Minibinder design against the periplasmic protein LptC

Target sequence: MNLTRLNYRHAAATLGVAAVCVFASCSDGNQTVDSVTDRAKTPSLRALDVHTVISDSGVTRYRMNAGEWLVYDKAEEPYWDFPKGIHLEKFTPQLDIDAELRSKYAIYYDRKKFWELHDSVHAKNLNGEQFECKSLFWDETQELVFSDDTITIKQANKTIVGKGFKSNQSLTKYEIRNVMGVFPVSE

Starting binder sequence: MSKIIINVNGKKIELKPKDEYADDGYLYEAEFDTPKGRVKLEFYIRDIFDLYLALEVIRRAFE

This is the structural model for those sequences.
Amino acid sequence: MNLTRLNYRHAAATLGVAAVCVFASCSDGNQTVDSVTDRAKTPSLRALDVHTVISDSGVTRYRMNAGEWLVYDKAEEPYWDFPKGIHLEKFTPQLDIDAELRSKYAIYYDRKKFWELHDSVHAKNLNGEQFECKSLFWDETQELVFSDDTITIKQANKTIVGKGFKSNQSLTKYEIRNVMGVFPVSE
Amino acid sequence: MSKIIINVNGKKIELKPKDEYADDGYLYEAEFDTPKGRVKLEFYIRDIFDLYLALEVIRRAFE
Repeated sequence: MNLTRLNYRHAAATLGVAAVCVFASCSDGNQTVDSVTDRAKTPSLRALDVHTVISDSGVTRYRMNAGEWLVYDKAEEPYWDFPKGIHLEKFTPQLDIDAELRSKYAIYYDRKKFWELHDSVHAKNLNGEQFECKSLFWDETQELVFSDDTITIKQANKTIVGKGFKSNQSLTKYEIRNVMGVFPVSE
Repeated sequence: MSKIIINVNGKKIELKPKDEYADDGYLYEAEFDTPKGRVKLEFYIRDIFDLYLALEVIRRAFE
């Protein structure tokens, strides 16, 4: 209970409850001159322990969990940086989780809707298949997940190692460009 | 519940959580100096969209 009491949010502009108390005090902005280069290299927003949902046009697309989220919206190509890695849970339109992705590092280009996942990338589909690689890319606009690196795919009864990977967003229909080995699981 | 820092014109502005929340979000407070005077703002943050709006509101406070 309770935020609705505080959210007489019609008192200020936009969605946030804003009460602007402006006093005529001399604010000494003793800052060095901001340059385009300095703004491009300084994040506009830094958040820790992020647990949120990502929605597009009011439709929830995925859940995002990150230890640190940096927003560089003044960069020439704006992006989000995740120096402590990312965990993404993709939803079907029925809001069931149909894929998970995680890595120790990630970048998201928010204009392009394009993820780069790097360093110990792990993914899982609803069939329990597991995907491991050094780098994985997710193009939300093309609805495509791909990698040019070596990928290991662990299935219930075998492990496939290959180079080059292309998949739908649920990781249920995929191609491997060059299969390097197929290894049965001992039972 | 995240620690949130917004950087505008080389200044770091922390959004401080208040001890009031609902199931879908939390109330945050920011208080900082601008060339036009001291400003105090409150934001209800439910998702990333609300964070972007907080960023833009704070930017406008320096304009």

The target was LptC, a periplasmic protein of the lipopolysaccharide export machinery, from a Paludibacteraceae bacterium. The starting minibinder, 63 residues long, met it in two main ways. Its first strand paired with the target strand running from S44 to L48, while its helix lay against the target's I54, W69, V71 and W80 and reached the charged loop residues D73 and K74.

All structures and binding effects described here were computed, and none was measured. Each trial made one or more swaps in the reference, meaning the best design up to that point, and was compared with it.

Trial 1. S2A changed a serine in the binder's first strand that hydrogen-bonded to the backbone of target L48 and rested against target D49. Predicted binding was greatly reduced, and the variant could not be placed reliably on the target. Alanine has no hydroxyl, so the swap probably removed a polar anchor at the end of the paired strands.

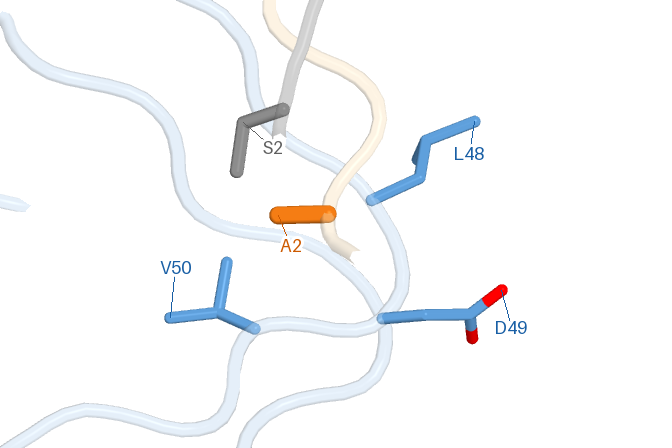
S2A is shown near target L48, D49 and V50, with the old side chain gray, the new one orange and target residues blue. Dashes in these pictures mark polar contacts in a single prediction; the text goes by what most predictions agree on, which may be fewer bonds.

Trial 2. I5V shortened a residue in the same strand whose backbone was hydrogen-bonded to that of target R46. Predicted binding was essentially unchanged, and the reference stayed. Valine kept the bond, although the binder shifted and its Y52 lost a hydrogen bond to target D110. A backbone contact depends little on side-chain length, and both residues suit a strand, which may explain the tolerance.

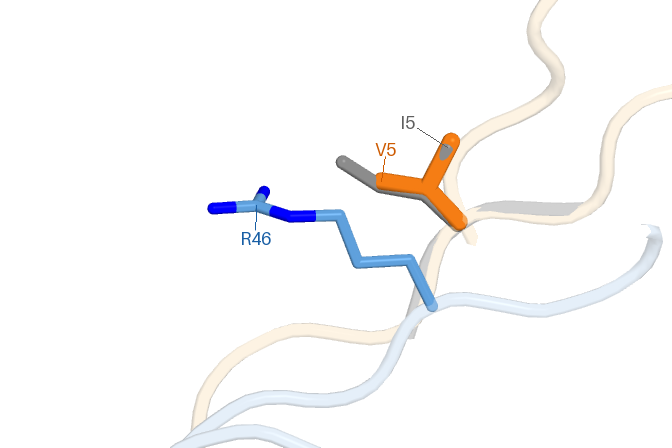
I5V is shown with target R46, the old binder overlaid on the new pose.

Trial 3. F43A removed an aromatic ring from the binder's fourth strand, where it only grazed target V17. The variant was a far poorer predicted binder, with no dependable pose. So faint a contact does not explain the loss. The ring may have supported the binder's own fold.

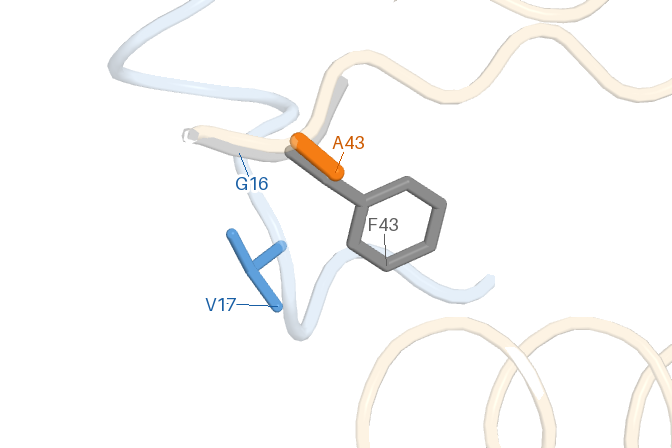
F43A is shown beside target G16 and V17.

Trial 4. Y52L replaced a tyrosine in the binder's helix that lay against target W69, V71 and W80 and hydrogen-bonded to W80 and D110. Predicted binding was greatly improved, and this variant became the reference. Leucine kept the contacts with W69 and V71 without the hydrogen bonds, and the binder moved so that its F49 met target I54. A smaller, wholly nonpolar side chain probably let the helix settle better on this hydrophobic patch.

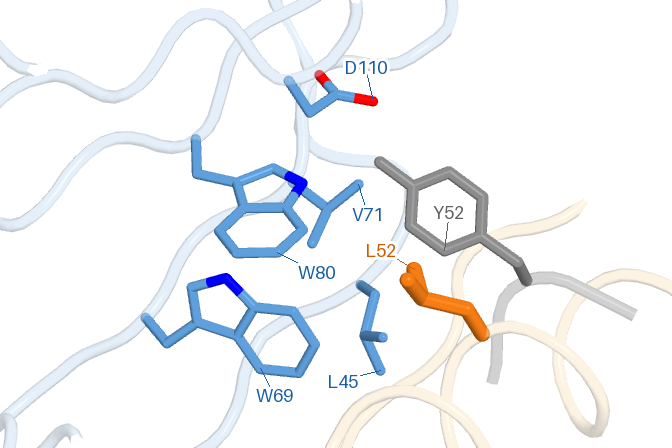
Y52L is shown among target L45, W69, V71, W80 and D110.

Trial 5. I4M+I6N changed two residues in the binder's first strand: I4 brushed target R46 and A47, and I6 sat against target L45. The pair was expected to make a much weaker binder, and no convincing complex emerged. Asparagine is a poor partner for leucine, and both swaps gave up beta-branched residues that favor strands. Either could have been responsible.

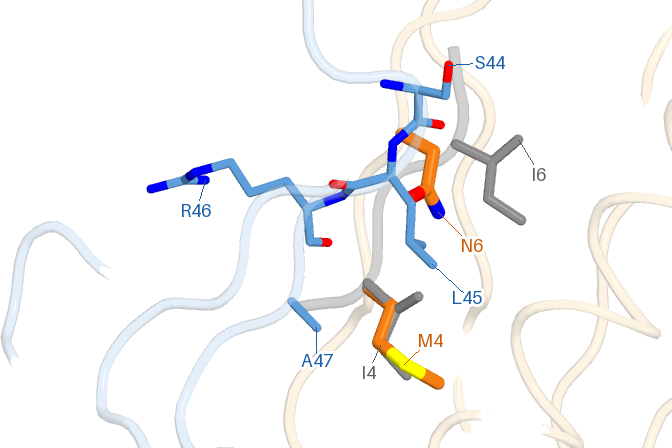
I4M+I6N is shown with target S44, L45, R46 and A47, the variant overlaid on the earlier design's pose.

Trial 6. K40Q neutralized a lysine in the binder's fourth strand that stood near the positive charge of target R9. Predicted binding stayed about level, so the swap was not kept. Glutamine made no lasting contact with the target. Any repulsion was presumably minor, as is common between flexible side chains exposed to water.

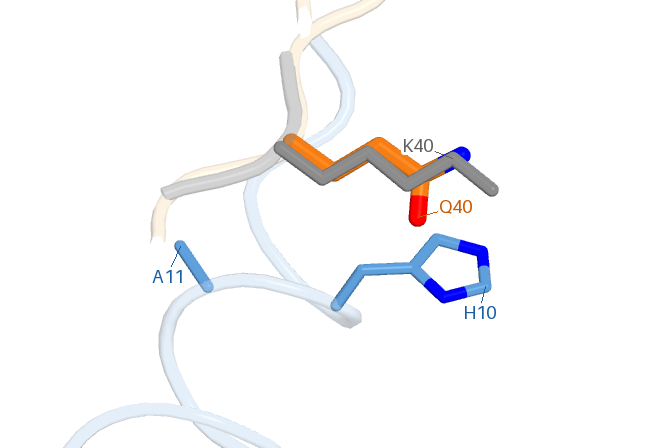
K40Q is shown near target H10 and A11.

Trial 7. D47Y+D50E altered binder D47, in the loop before the helix, and D50, within the helix. They had only fleeting contact with target T52 and N2, respectively. The result was a much poorer predicted binder. Tyrosine still only skimmed T52, glutamate found no steady partner, and the shifted pose separated binder F49 from target I54. Aspartates often stabilize the start of a helix, so one or both swaps may have disturbed its placement.

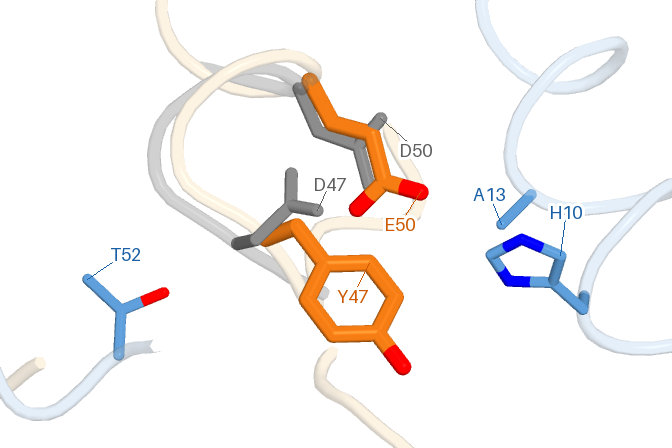
D47Y+D50E is shown with target H10, A13 and T52, the old binder overlaid on the new pose.

Trial 8. R46I+L52D replaced a binder loop arginine, which touched target N2 and hydrogen-bonded to its backbone, and the helix leucine lying on target W69 and V71. Predicted binding was sharply reduced, leaving no trustworthy pose. Burying a charged aspartate against nonpolar residues is costly and was the likelier cause, although the loss of the arginine may have contributed.

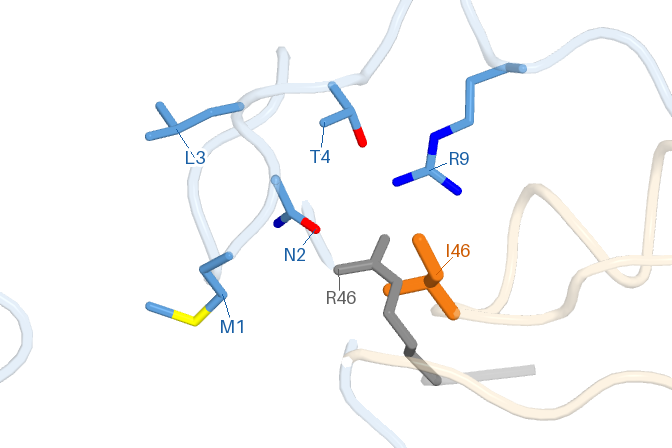
R46I is shown near target M1, N2, L3, T4 and R9.

Trial 9. I48A+R59Q changed both ends of the binder's helix. I48 pressed on target T52, I54, W69 and W80, while R59 hydrogen-bonded to target S44, formed a salt bridge with D73 and lay near the like-charged K74. This variant was expected to be a stronger binder and became the reference, retaining Y52L. A48 still touched W69, and its backbone now hydrogen-bonded to target T52 and V53. Q59 hydrogen-bonded to D73. In the shifted pose, binder M1 and D47 reached target T52 and V53, respectively, while binder F49 left I54. Alanine may have let the backbones approach, and glutamine may have eased repulsion from K74, but neither swap was tested alone.

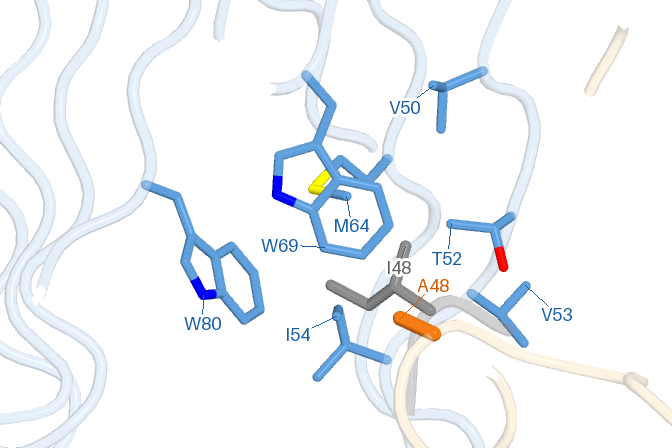
I48A is shown among target V50, T52, V53, I54, M64, W69 and W80.

Trial 10. S2A+L51V changed binder S2, which now paired with the backbone of target L48 and hydrogen-bonded to D49, and binder L51, which lay on target L45 and W69. Predicted binding was reduced. Valine kept both partners, but A2 only brushed the target, and binder M1 lost hold of target V50 and T52. The loosened strand end echoed trial 1, though valine's lower preference for helices may also have counted.

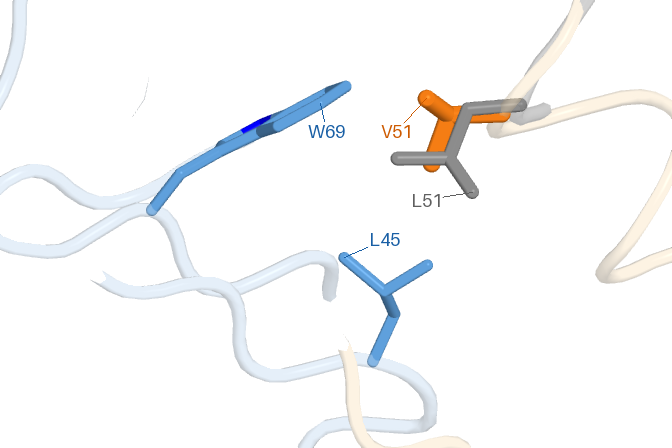
L51V is shown against target L45 and W69.

Trial 11. S2A+R46K combined the same serine swap with a change to binder R46, then close to the like-charged target R9. This too was a poorer predicted binder. Lysine lightly touched target T52 and V53. A2 lacked the serine's hydrogen bonds, and binder M1 again came away from target V50 and T52. The recurring pattern pointed to the missing serine, without clearing the lysine.

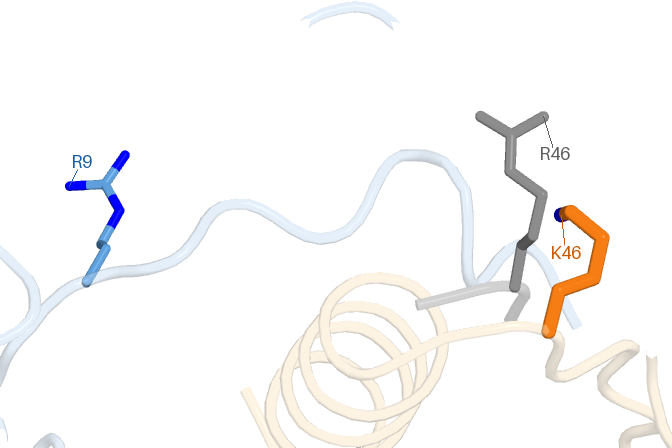
R46K is shown near target R9.

Trial 12. R38Y+L51A replaced binder R38, a fourth-strand residue grazing target C21, F23 and A24, and binder L51, on target L45 and W69. A weaker binder was expected from this combination. Tyrosine barely reached F23, and alanine kept W69 but lost L45. Binder S2 also lost its hydrogen bonds as the pose moved. Alanine was probably too short to span the two hydrophobic residues, although the effect of R38Y could not be separated.

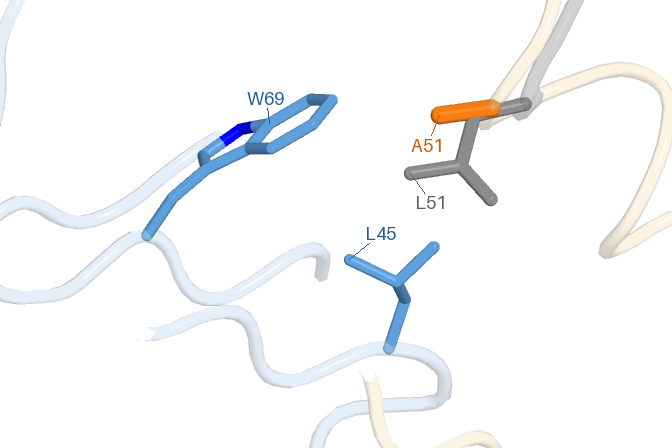
L51A is shown beside target L45 and W69.

Trial 13. K40F+A48V changed binder K40, now resting on target L3, and binder A48, which touched target W69 and bonded through its backbone to T52 and V53. Predicted binding was reduced. Phenylalanine lay against target R5. Valine added contacts with target I54 and W80 but lost the bond to T52, and binder L52 came off W69. Extra bulk at position 48 may have pushed the helix out of place, consistent with trial 9, though K40F could share the blame.

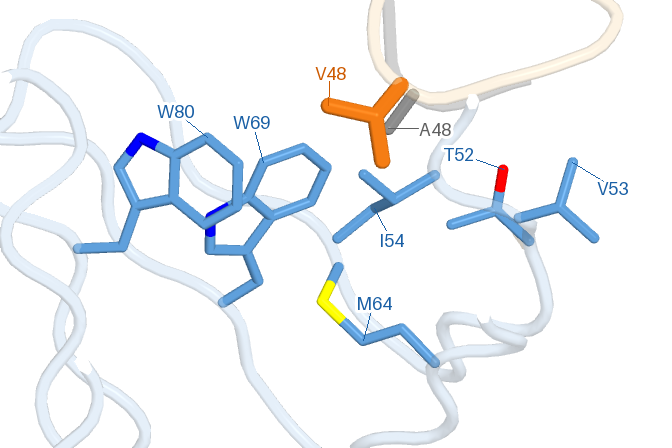
A48V is shown among target T52, V53, I54, M64, W69 and W80.

Trial 14. T34A+E42A changed binder T34, a loop residue with no regular target contact, and binder E42, a fourth-strand residue salt-bridged to target R5. Predicted binding was about the same, and the reference was retained. The pose shifted, and neither alanine held a contact. The salt bridge apparently added little, perhaps because water competed for both charges.

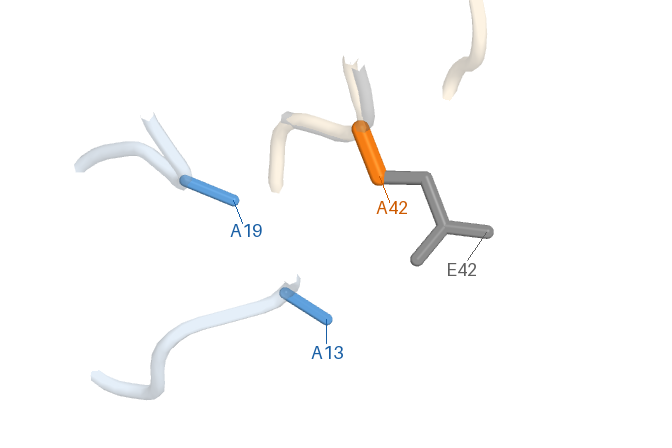
E42A is shown near target A13 and A19, the old binder overlaid on the new pose.

Trial 15. K16E reversed the charge of a binder loop residue that had no persistent contact with the target. The variant was a poorer predicted binder. Glutamate also stayed clear of the target, yet the pose moved and binder S2 lost its contacts with target L48 and D49. The local contacts do not explain this indirect effect.

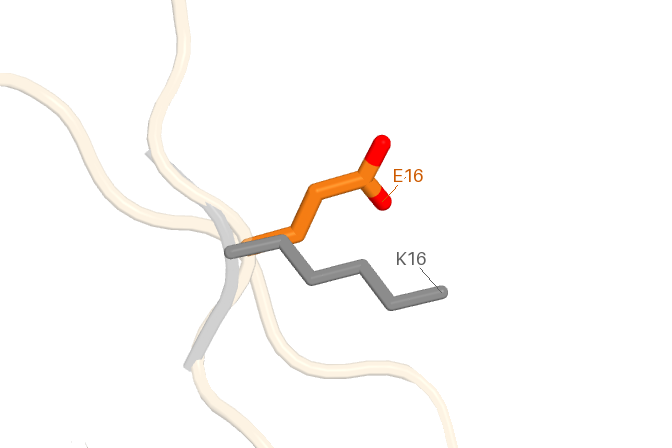
K16E is shown with the old binder overlaid on the new pose and no target residue close enough to draw.

The best design overall came from trial 9 and carried I48A+Y52L+R59Q. It was a far better predicted binder than the starting design, and its interface was modelled with confidence.

Final binder sequence: MSKIIINVNGKKIELKPKDEYADDGYLYEAEFDTPKGRVKLEFYIRDAFDLLLALEVIQRAFE

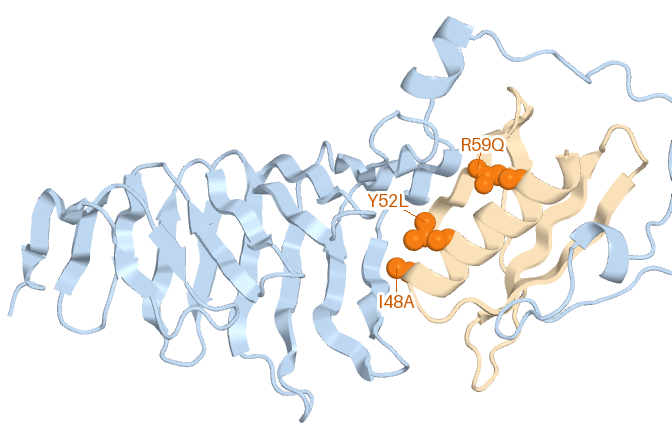
The whole final complex is shown with the target pale blue, the binder pale orange and the side chains that differ from the start as orange spheres.

For this target, the predictions favor a binder strand paired with target S44 to L48 and a helix seated on target L45, W69, V71 and W80. In the strand, they favor serine at binder position 2, able to hydrogen-bond to target D49, and a nonpolar residue at 6 facing target L45. Position 5 accepted either isoleucine or valine.

In the helix, the clearest preference was for leucine over tyrosine at binder position 52. With evidence only from paired swaps, the predictions also favor leucine at 51, a small residue at 48 that permits backbone bonds to target T52 and V53, and a neutral polar residue at 59 beside target D73 and K74.

The predictions argue against losing the hydroxyl of binder S2, stripping the ring from F43 or reversing the charge of K16, and more tentatively against putting charge on the hydrophobic patch or replacing binder D47 and D50 together. The charges of binder K40 and E42 appeared to matter little.